# Refining a nanobody against a UBN2_3 domain-containing protein

The target is a UBN2_3 domain-containing protein from Pentapetalae.

Target sequence: MTNIKNWKFITLDIFGKNYLSWILDVKLHLSAKKLRHTIEEENIASNEERVTALIFLRHHIDDGLKYEYRTVENPLELWQNLNDRFEHLKVVVLPKALNDWSQLRLK

Starting nanobody, numbered sequentially: QVQLQESGGGLVQAGGSLRLSCAASGSVSSDSAMGWYRQAPGKQREFVAISYRGGPYYAGSVKGRFTISRDNAKNTVYLQMNSLEPEDTAVYYCNVLTLRREYWGQGTQVTVSA

Here is the predicted structure of the unmutated complex.
């Protein structure tokens, strides 16, 4: 049986290639660490909890993103900035999906 | 929309076993995480177990005693709880985390008496 601390967690790509799965991994890991509230609005997280979550987030994003947001000291703010940057990737573009699907069906 | 229905909770003596079930209505992709959290009175809700990306994952406090399993055809997740201790007493919540939304069950009470 696998401890959640040992599961593989791929860092956020600088262009957000894995953004959707990265969101899921972050939420699950923070929940397992009892830190999920640190990325929720109007949370009452302690300084120690915030620092722990911030270190976790920074260790799981591309070095370029880490540098760009290097002055952000609040895990919620970092989380929100990354979501704002990549949220357009939550939209499934049906014409693109159909085109990719059609390509896979070609003989 | 996903609705979750937990079952299997109850009262058991220390050392006993219970099996929780959670059936999801609606479409739940195999990429979604399905699992269990628990909350004891006056405490923060805590992670128990999750079925995600081919693995079961467990909190340290339940590892070796609890087993999570998942039937994707039935959209159902199970938690086999063995060697129960009074410290396991809590409301157990089913959780489904998809790429876009998170869903919670209403909870099922598990009480472990000494």
């Amino acid at each position: 049986m696998t401890n959640i601390k040992n599961w593989k967690f791929i860092t956020l790509d600088i262009f957000g290639k894995n953004y959707l799965s990265w969101i899921l991994d972050v939420k699950l890991h923070l929940s397992a660490k009892k830190l999920r509230h640190t990325i929720e609005e109007e949370n009452i997280a302690s300084n120690e909890e915030r620092v722990t979550a911030l270190i976790f987030l920074r260790h799981h994003i591309d070095d370029g993103l880490k540098y760009e947001y290097r002055t952000v000291e609040n895990p919620l703010e970092l989380w929100q900035n990354l979501n704002d940057r990549f949220e357009h990737l939550k939209v499934v573009v049906l014409p693109k999906a159909l085109n990719d699907w059609s390509q896979l069906r070609l003989k | 929309q996903v609705q979750l229905q937990e079952s299997g909770g109850g009262l058991v003596q220390a050392g006993g076993s219970l099996r929780l079930s959670c059936a999801a209505s609606g479409s739940v992709s195999s990429d979604s995480a399905m699992g269990w959290y628990r909350q004891a009175p006056g405490k923060q809700r805590e992670f128990v177990a999750i079925s995600y990306r081919g693995g079961p994952y467990y909190a340290g406090s339940v590892k070796g005693r609890f087993t999570i399993s998942r039937d994707n055809a039935k959209n159902t997740v199970y938690l086999q709880m063995n060697s129960l201790e009074p410290e396991d007493t809590a409301v157990y919540y089913c959780n489904v985390l998809t790429l876009r939304r998170e869903y919670w069950g209403q909870g099922t009470q598990v009480t472990v008496s000494a």

All structures, gains, losses and neutral effects described here are computed, not measured.

## Trial 1: G55T and L99P

In the nanobody, Gly55 of CDR2 has no stable target contact, while Leu99 of CDR3 rests on target Leu20. The pair of substitutions is predicted to be beneficial, and the variant becomes the current lead. Thr55 meets target Thr2, and Pro99 covers target Leu20 and Leu24. Added contact or a stiffer CDR3 could be responsible.

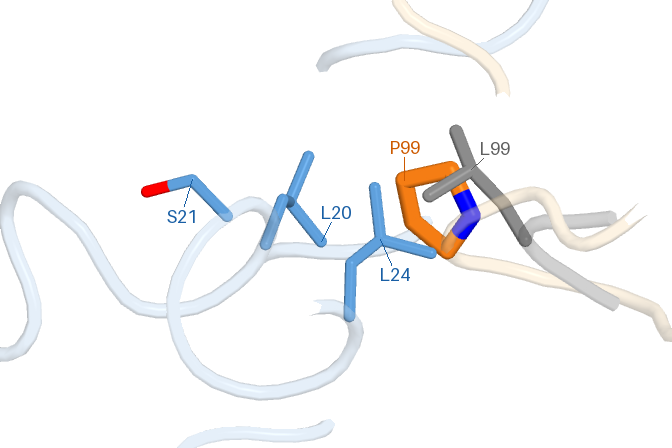
L99P beside target Leu20, Ser21 and Leu24, with the old side chain gray, the new one orange and target residues blue. Only one of the repeated predictions is pictured each time, with dashes for its possible hydrogen bonds; the discussion ignores those that don't recur across predictions.

## Trial 2: Y58E

Tyr58 in CDR2 lies against target Met1. Glutamate here is predicted to be neutral, so the current lead stands. Glu58 only grazes target Thr2 and Asn3, which suggests that the aromatic ring contributes little.

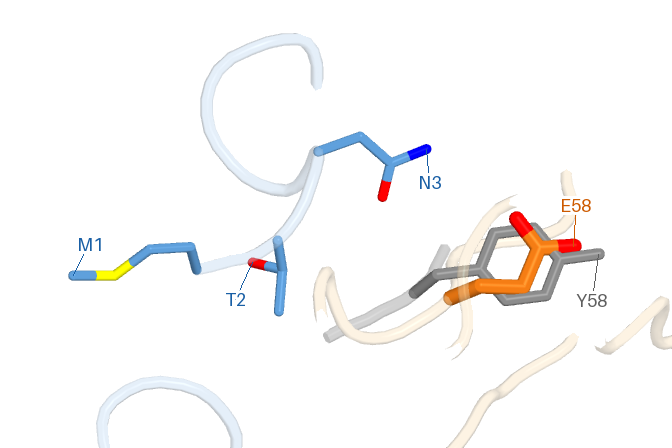
Y58E near target Met1, Thr2 and Asn3.

## Trial 3: V28I and P99L

Val28 in CDR1 has no lasting target contact, and Pro99 in CDR3 sits on target Leu20 and Leu24. The combination is predicted to be deleterious and is dropped. Ile28 stays off the interface, while Leu99 touches both leucines and target Ser21. Since no contact is lost, proline's rigidity may be what is missing.

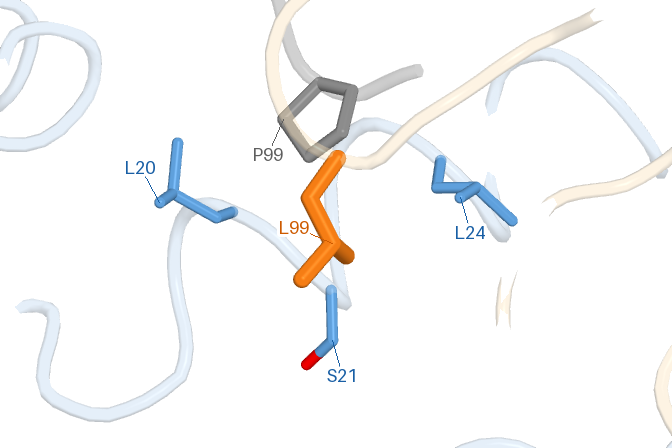
P99L beside target Leu20, Ser21 and Leu24.

## Trial 4: Y52E and L97M

Tyr52 in CDR2 contacts target Trp7 and Leu24, and Leu97 in CDR3 nestles among target Leu24, Lys27 and Leu28. Predicted to be strongly deleterious, these substitutions are discarded. The variant cannot be placed reliably on the target. A charge on this hydrophobic patch could be costly, as could the more flexible methionine.

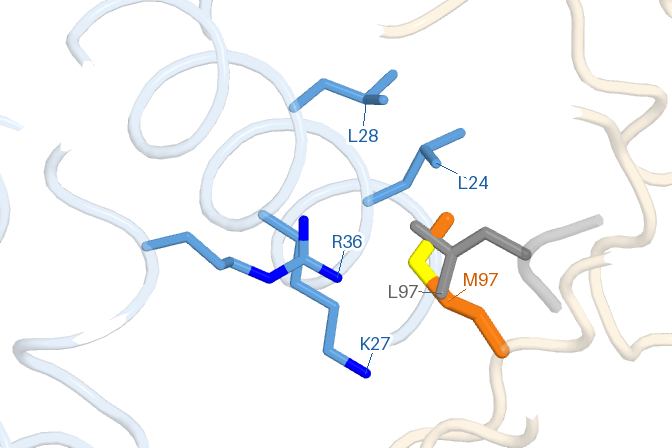
L97M with target Leu24, Lys27, Leu28 and Arg36.

## Trial 5: I50T

Ile50 in CDR2 presses against target Trp7 and Leu28. Threonine is predicted to be beneficial and joins the current lead. Thr50 only brushes those residues, so contacts alone do not explain the gain. Its smaller side chain, still branched, may let neighbouring residues settle better.

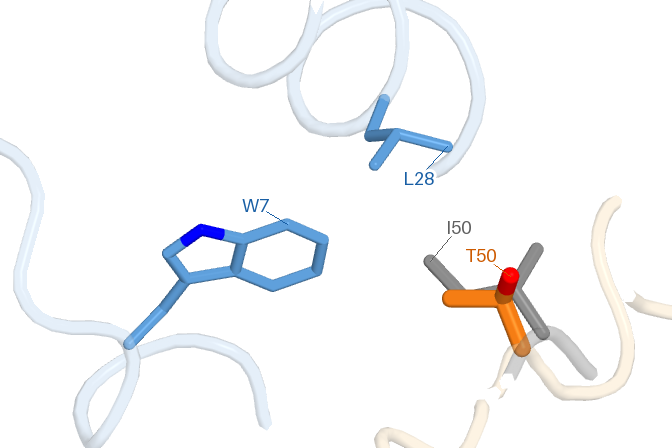
I50T beside target Trp7 and Leu28.

## Trial 6: S32A

Ser32 in CDR1 makes no consistent contact with the target. Removing its hydroxyl is predicted to be neutral, and serine stays. Ala32 finds no partner either, as might be expected outside the interface.

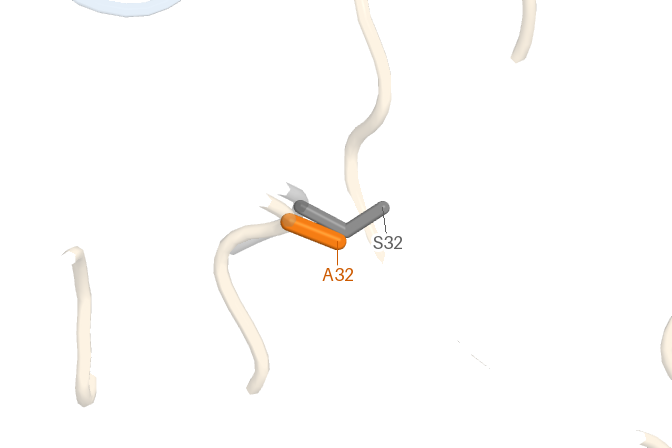
S32A, with no target residue near enough to draw.

## Trial 7: P99L

Pro99, which holds CDR3 against target Leu20 and Leu24, reverts to leucine on its own. The substitution is predicted to be deleterious, so proline remains. Leu99 again reaches target Leu20, Ser21 and Leu24. This isolates a preference for proline, whose ring restricts the backbone and may keep the loop in a suitable shape.

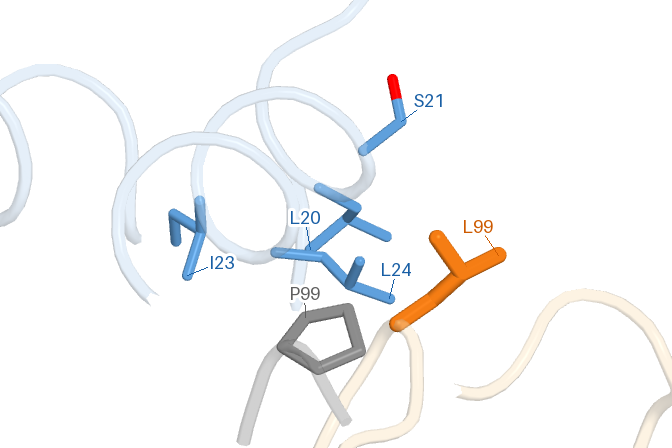
P99L with target Leu20, Ser21, Ile23 and Leu24.

## Trial 8: R53Y and L97F

Arg53 in CDR2 skims target Ser21, while Leu97 in CDR3 fits against target Leu24, Lys27 and Leu28. Making both aromatic is predicted to be strongly deleterious, leaving the current lead unchanged. No dependable model of the complex emerges. Phenylalanine may fit the target helix poorly, though losing the arginine could also matter.

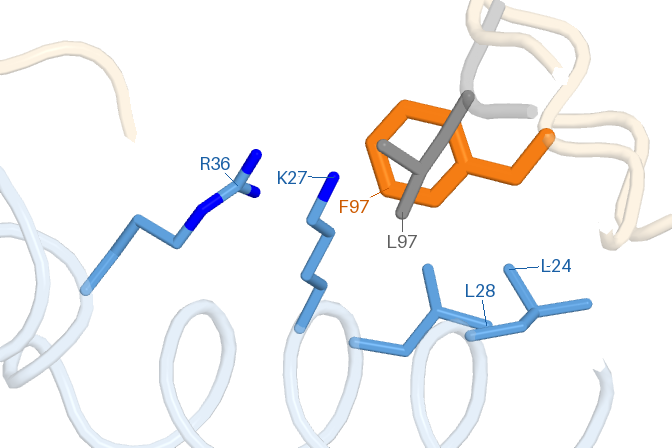
L97F with target Leu24, Lys27, Leu28 and Arg36.

## Trial 9: R100I

Arg100 in CDR3 makes only a glancing contact with target Lys90. Isoleucine is predicted to be neutral and is not adopted. Ile100 sits more firmly against that lysine and removes a pairing of like charges, so this contact appears to carry little weight.

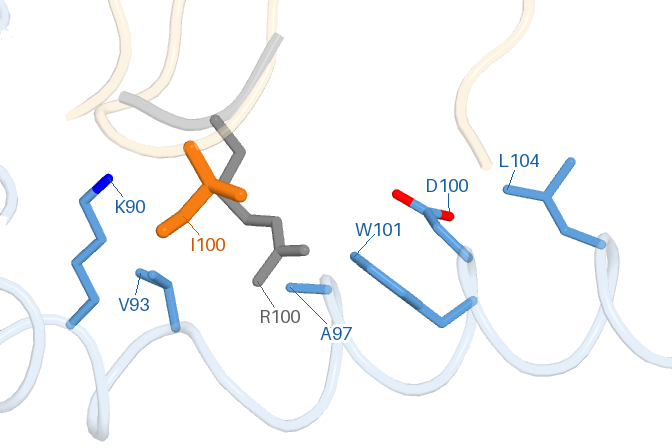
R100I near target Lys90, Val93, Ala97, Asp100, Trp101 and Leu104.

## Trial 10: Y57D and P99L

Tyr57 in CDR2 leans on target Trp7, and Pro99 in CDR3 on target Leu20 and Leu24. Together the substitutions are predicted to be deleterious, and neither is kept. The nanobody shifts, bringing Asp57 to target Ile4 and Leu99 to target Leu20 and Ser21. Aspartate seems ill suited to nonpolar neighbours, but P99L is unfavorable alone and could account for the result.

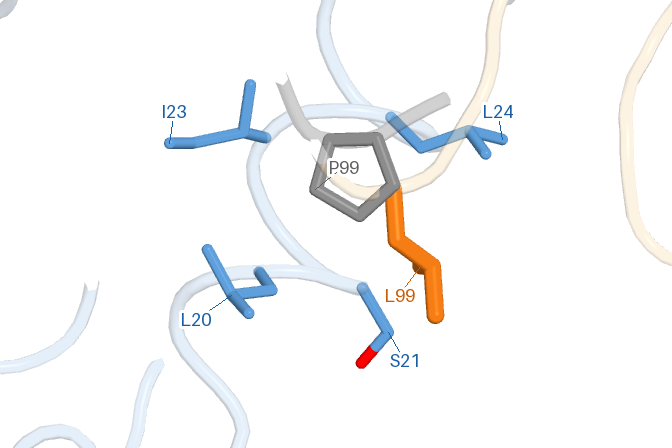
P99L near target Leu20, Ser21, Ile23 and Leu24.

## Trial 11: Y52R and L97F

Nanobody Tyr52 spans target Trp7, Leu24 and Leu28, while nanobody Leu97 shares those leucines and also meets target Lys27. This pair is predicted to be strongly deleterious and is set aside.

Arg52 retains target Leu24, hydrogen-bonds to target Ser21 and forms a salt bridge with target Asp25. Phe97 holds only target Lys27 and Leu28. Elsewhere, nanobody Thr50 gains contact with target Trp7, but framework Tyr37 loses its hydrogen bond to target Ser31. The new polar interactions apparently cannot repay that loss and the reduced hydrophobic packing.

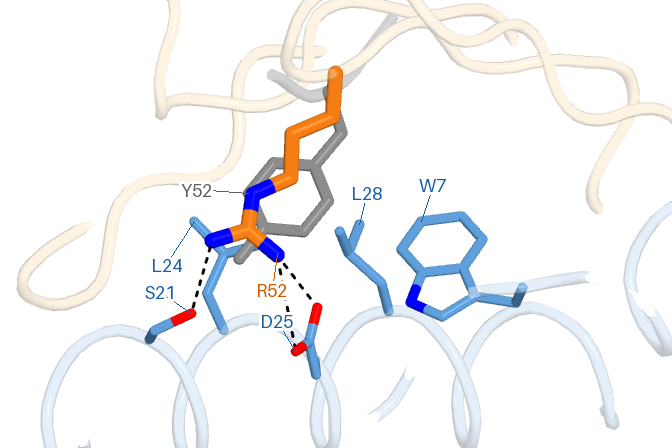
Y52R among target Trp7, Ser21, Leu24, Asp25 and Leu28.

## Trial 12: Y52L and L97F

The same nanobody residues share target Leu24 and Leu28, with Tyr52 extending to target Trp7 and Leu97 to target Lys27. These hydrophobic replacements are predicted to be strongly deleterious, and the current lead stands.

Leu52 keeps target Trp7 and Leu28 but loses Leu24. Phe97 touches target Leu24, Lys27, Leu28 and Arg36. The hydrogen bond from nanobody Tyr37 to target Ser31 disappears again, hinting that the bulky phenylalanine common to both variants disturbs the fit, although position 52 changes in both too.

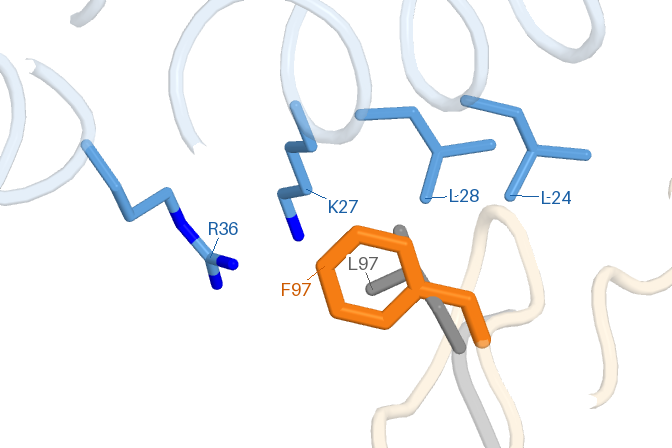
L97F beside target Leu24, Lys27, Leu28 and Arg36.

## Trial 13: L97I and E102P

In CDR3, Leu97 contacts target Leu24, Lys27 and Leu28, and Glu102 forms a salt bridge with target Arg36. The double substitution is predicted to be strongly deleterious and is rejected. Where this variant would sit is uncertain. Proline cannot form the salt bridge and may distort the backbone, while isoleucine branches earlier than leucine and may pack less well.

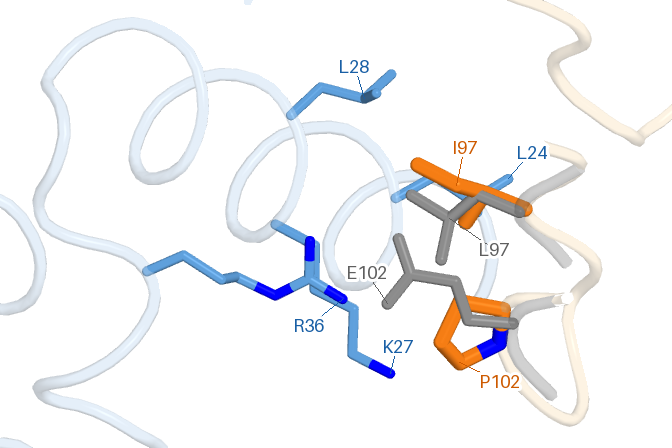
L97I and E102P, overlaid on the earlier design's pose, with target Leu24, Lys27, Leu28 and Arg36.

## Trial 14: Y57L and Y58E

In CDR2, Tyr57 rests on target Trp7 and Tyr58 just reaches target Thr2. Replacing both is predicted to be strongly beneficial, and the variant becomes the current lead.

Leu57 contacts target Thr2, Ile4 and Trp7. Glu58 lies against target Met1 and makes backbone-to-backbone hydrogen bonds with target Thr2 and Ile4. Nanobody Pro56 adds a similar bond to target Thr2, and framework Ile68 meets target Met1. Removing the bulky rings may let the target's N-terminus pair with CDR2 like a β-strand. Y58E alone is neutral in an earlier lead, so Y57L may drive the gain, or the two may cooperate.

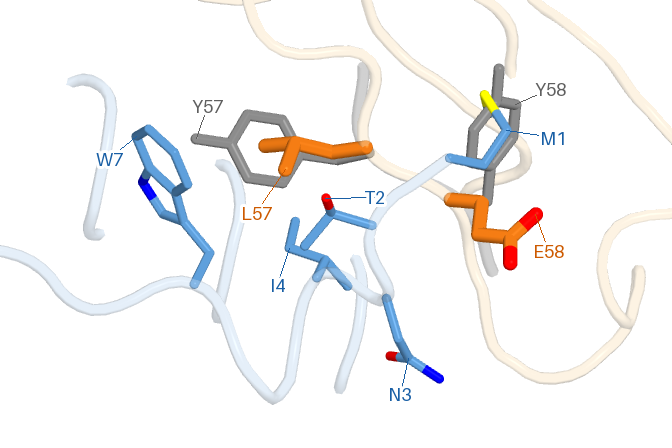
Y57L and Y58E alongside target Met1, Thr2, Asn3, Ile4 and Trp7.

## Trial 15: A33V

Ala33 in CDR1 touches target Leu28. Valine is predicted to be deleterious, so alanine is retained. Val33 meets target Leu24 instead. Nanobody Phe47 gains target Leu28 and Pro99 gains target Ile23, but nanobody Leu97 loses target Leu28. The extra bulk probably upsets an already close fit.

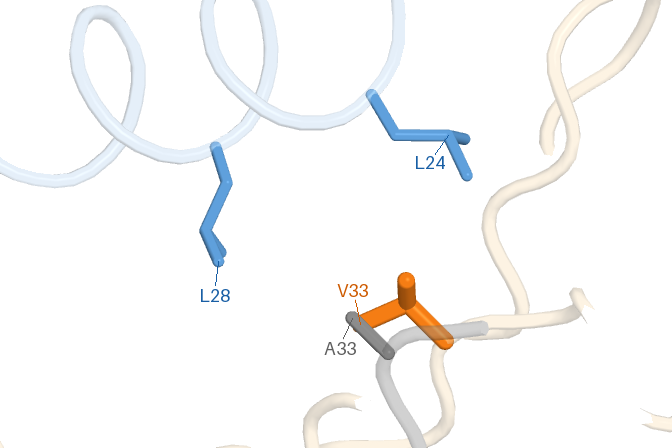
A33V beside target Leu24 and Leu28.

## Trial 16: T50E and P56G

In CDR2, Thr50 contacts target Leu28, while Pro56 lies on target Met1 and shares a backbone hydrogen bond with target Thr2. The pair is predicted to be strongly deleterious and is not carried forward. No reliable arrangement of the two chains is found. Glutamate may bury a charge beside the leucine, and glycine may loosen the paired backbone.

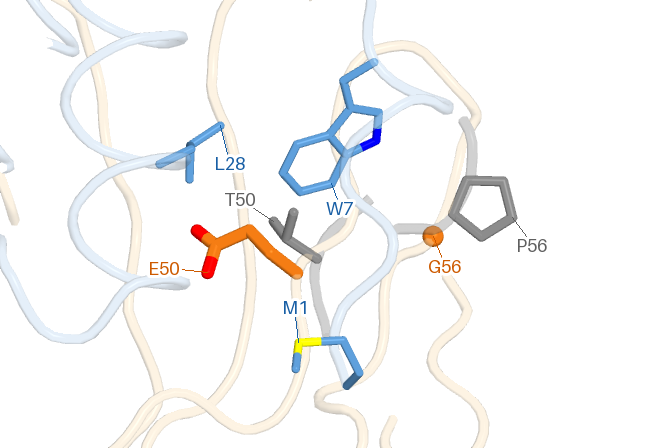
T50E and P56G with target Met1, Trp7 and Leu28.

## The resulting design

The best design is the lead from trial 14, carrying I50T, G55T, Y57L, Y58E and L99P. Together these are predicted to be strongly beneficial relative to the start, and the interface is modelled with confidence.

Final sequence: QVQLQESGGGLVQAGGSLRLSCAASGSVSSDSAMGWYRQAPGKQREFVATSYRGTPLEAGSVKGRFTISRDNAKNTVYLQMNSLEPEDTAVYYCNVLTPRREYWGQGTQVTVSA

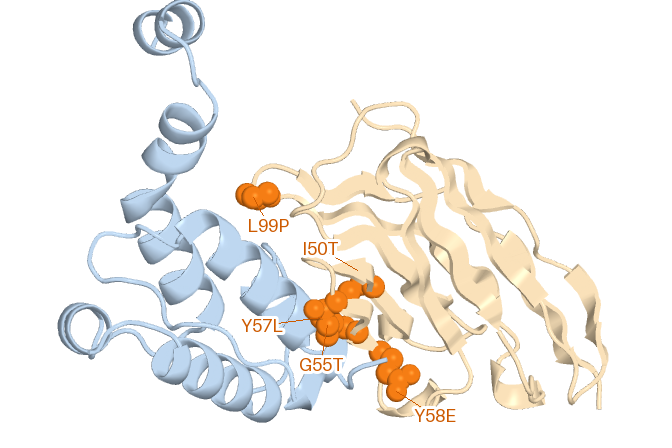
The whole final complex, with the target pale blue, the nanobody pale orange and side chains that differ from the start as orange spheres.

## What this target wants from a binder

The predictions favor close, largely hydrophobic packing over target Trp7 and the helix bearing Leu20, Leu24 and Leu28. On the nanobody, that means small residues at 33 and 50 (alanine and threonine), aromatic Tyr52, aliphatic Leu97 and rigid Pro99. Positions 52 and 97 are never changed alone, so their individual importance is inferred.

They also favor backbone pairing between CDR2 and the target's N-terminus, seen with Pro56, Leu57 and Glu58. Around this core, nanobody Tyr37 hydrogen-bonds to target Ser31, and Glu46 and Glu102 form salt bridges with target Lys34 and Arg36, respectively.

The predictions disfavor valine at nanobody position 33 and leucine at 99. Paired substitutions also caution against charges at 50 or 52 and against replacing Leu97. Extra contacts appear to offer little when they unsettle the central fit.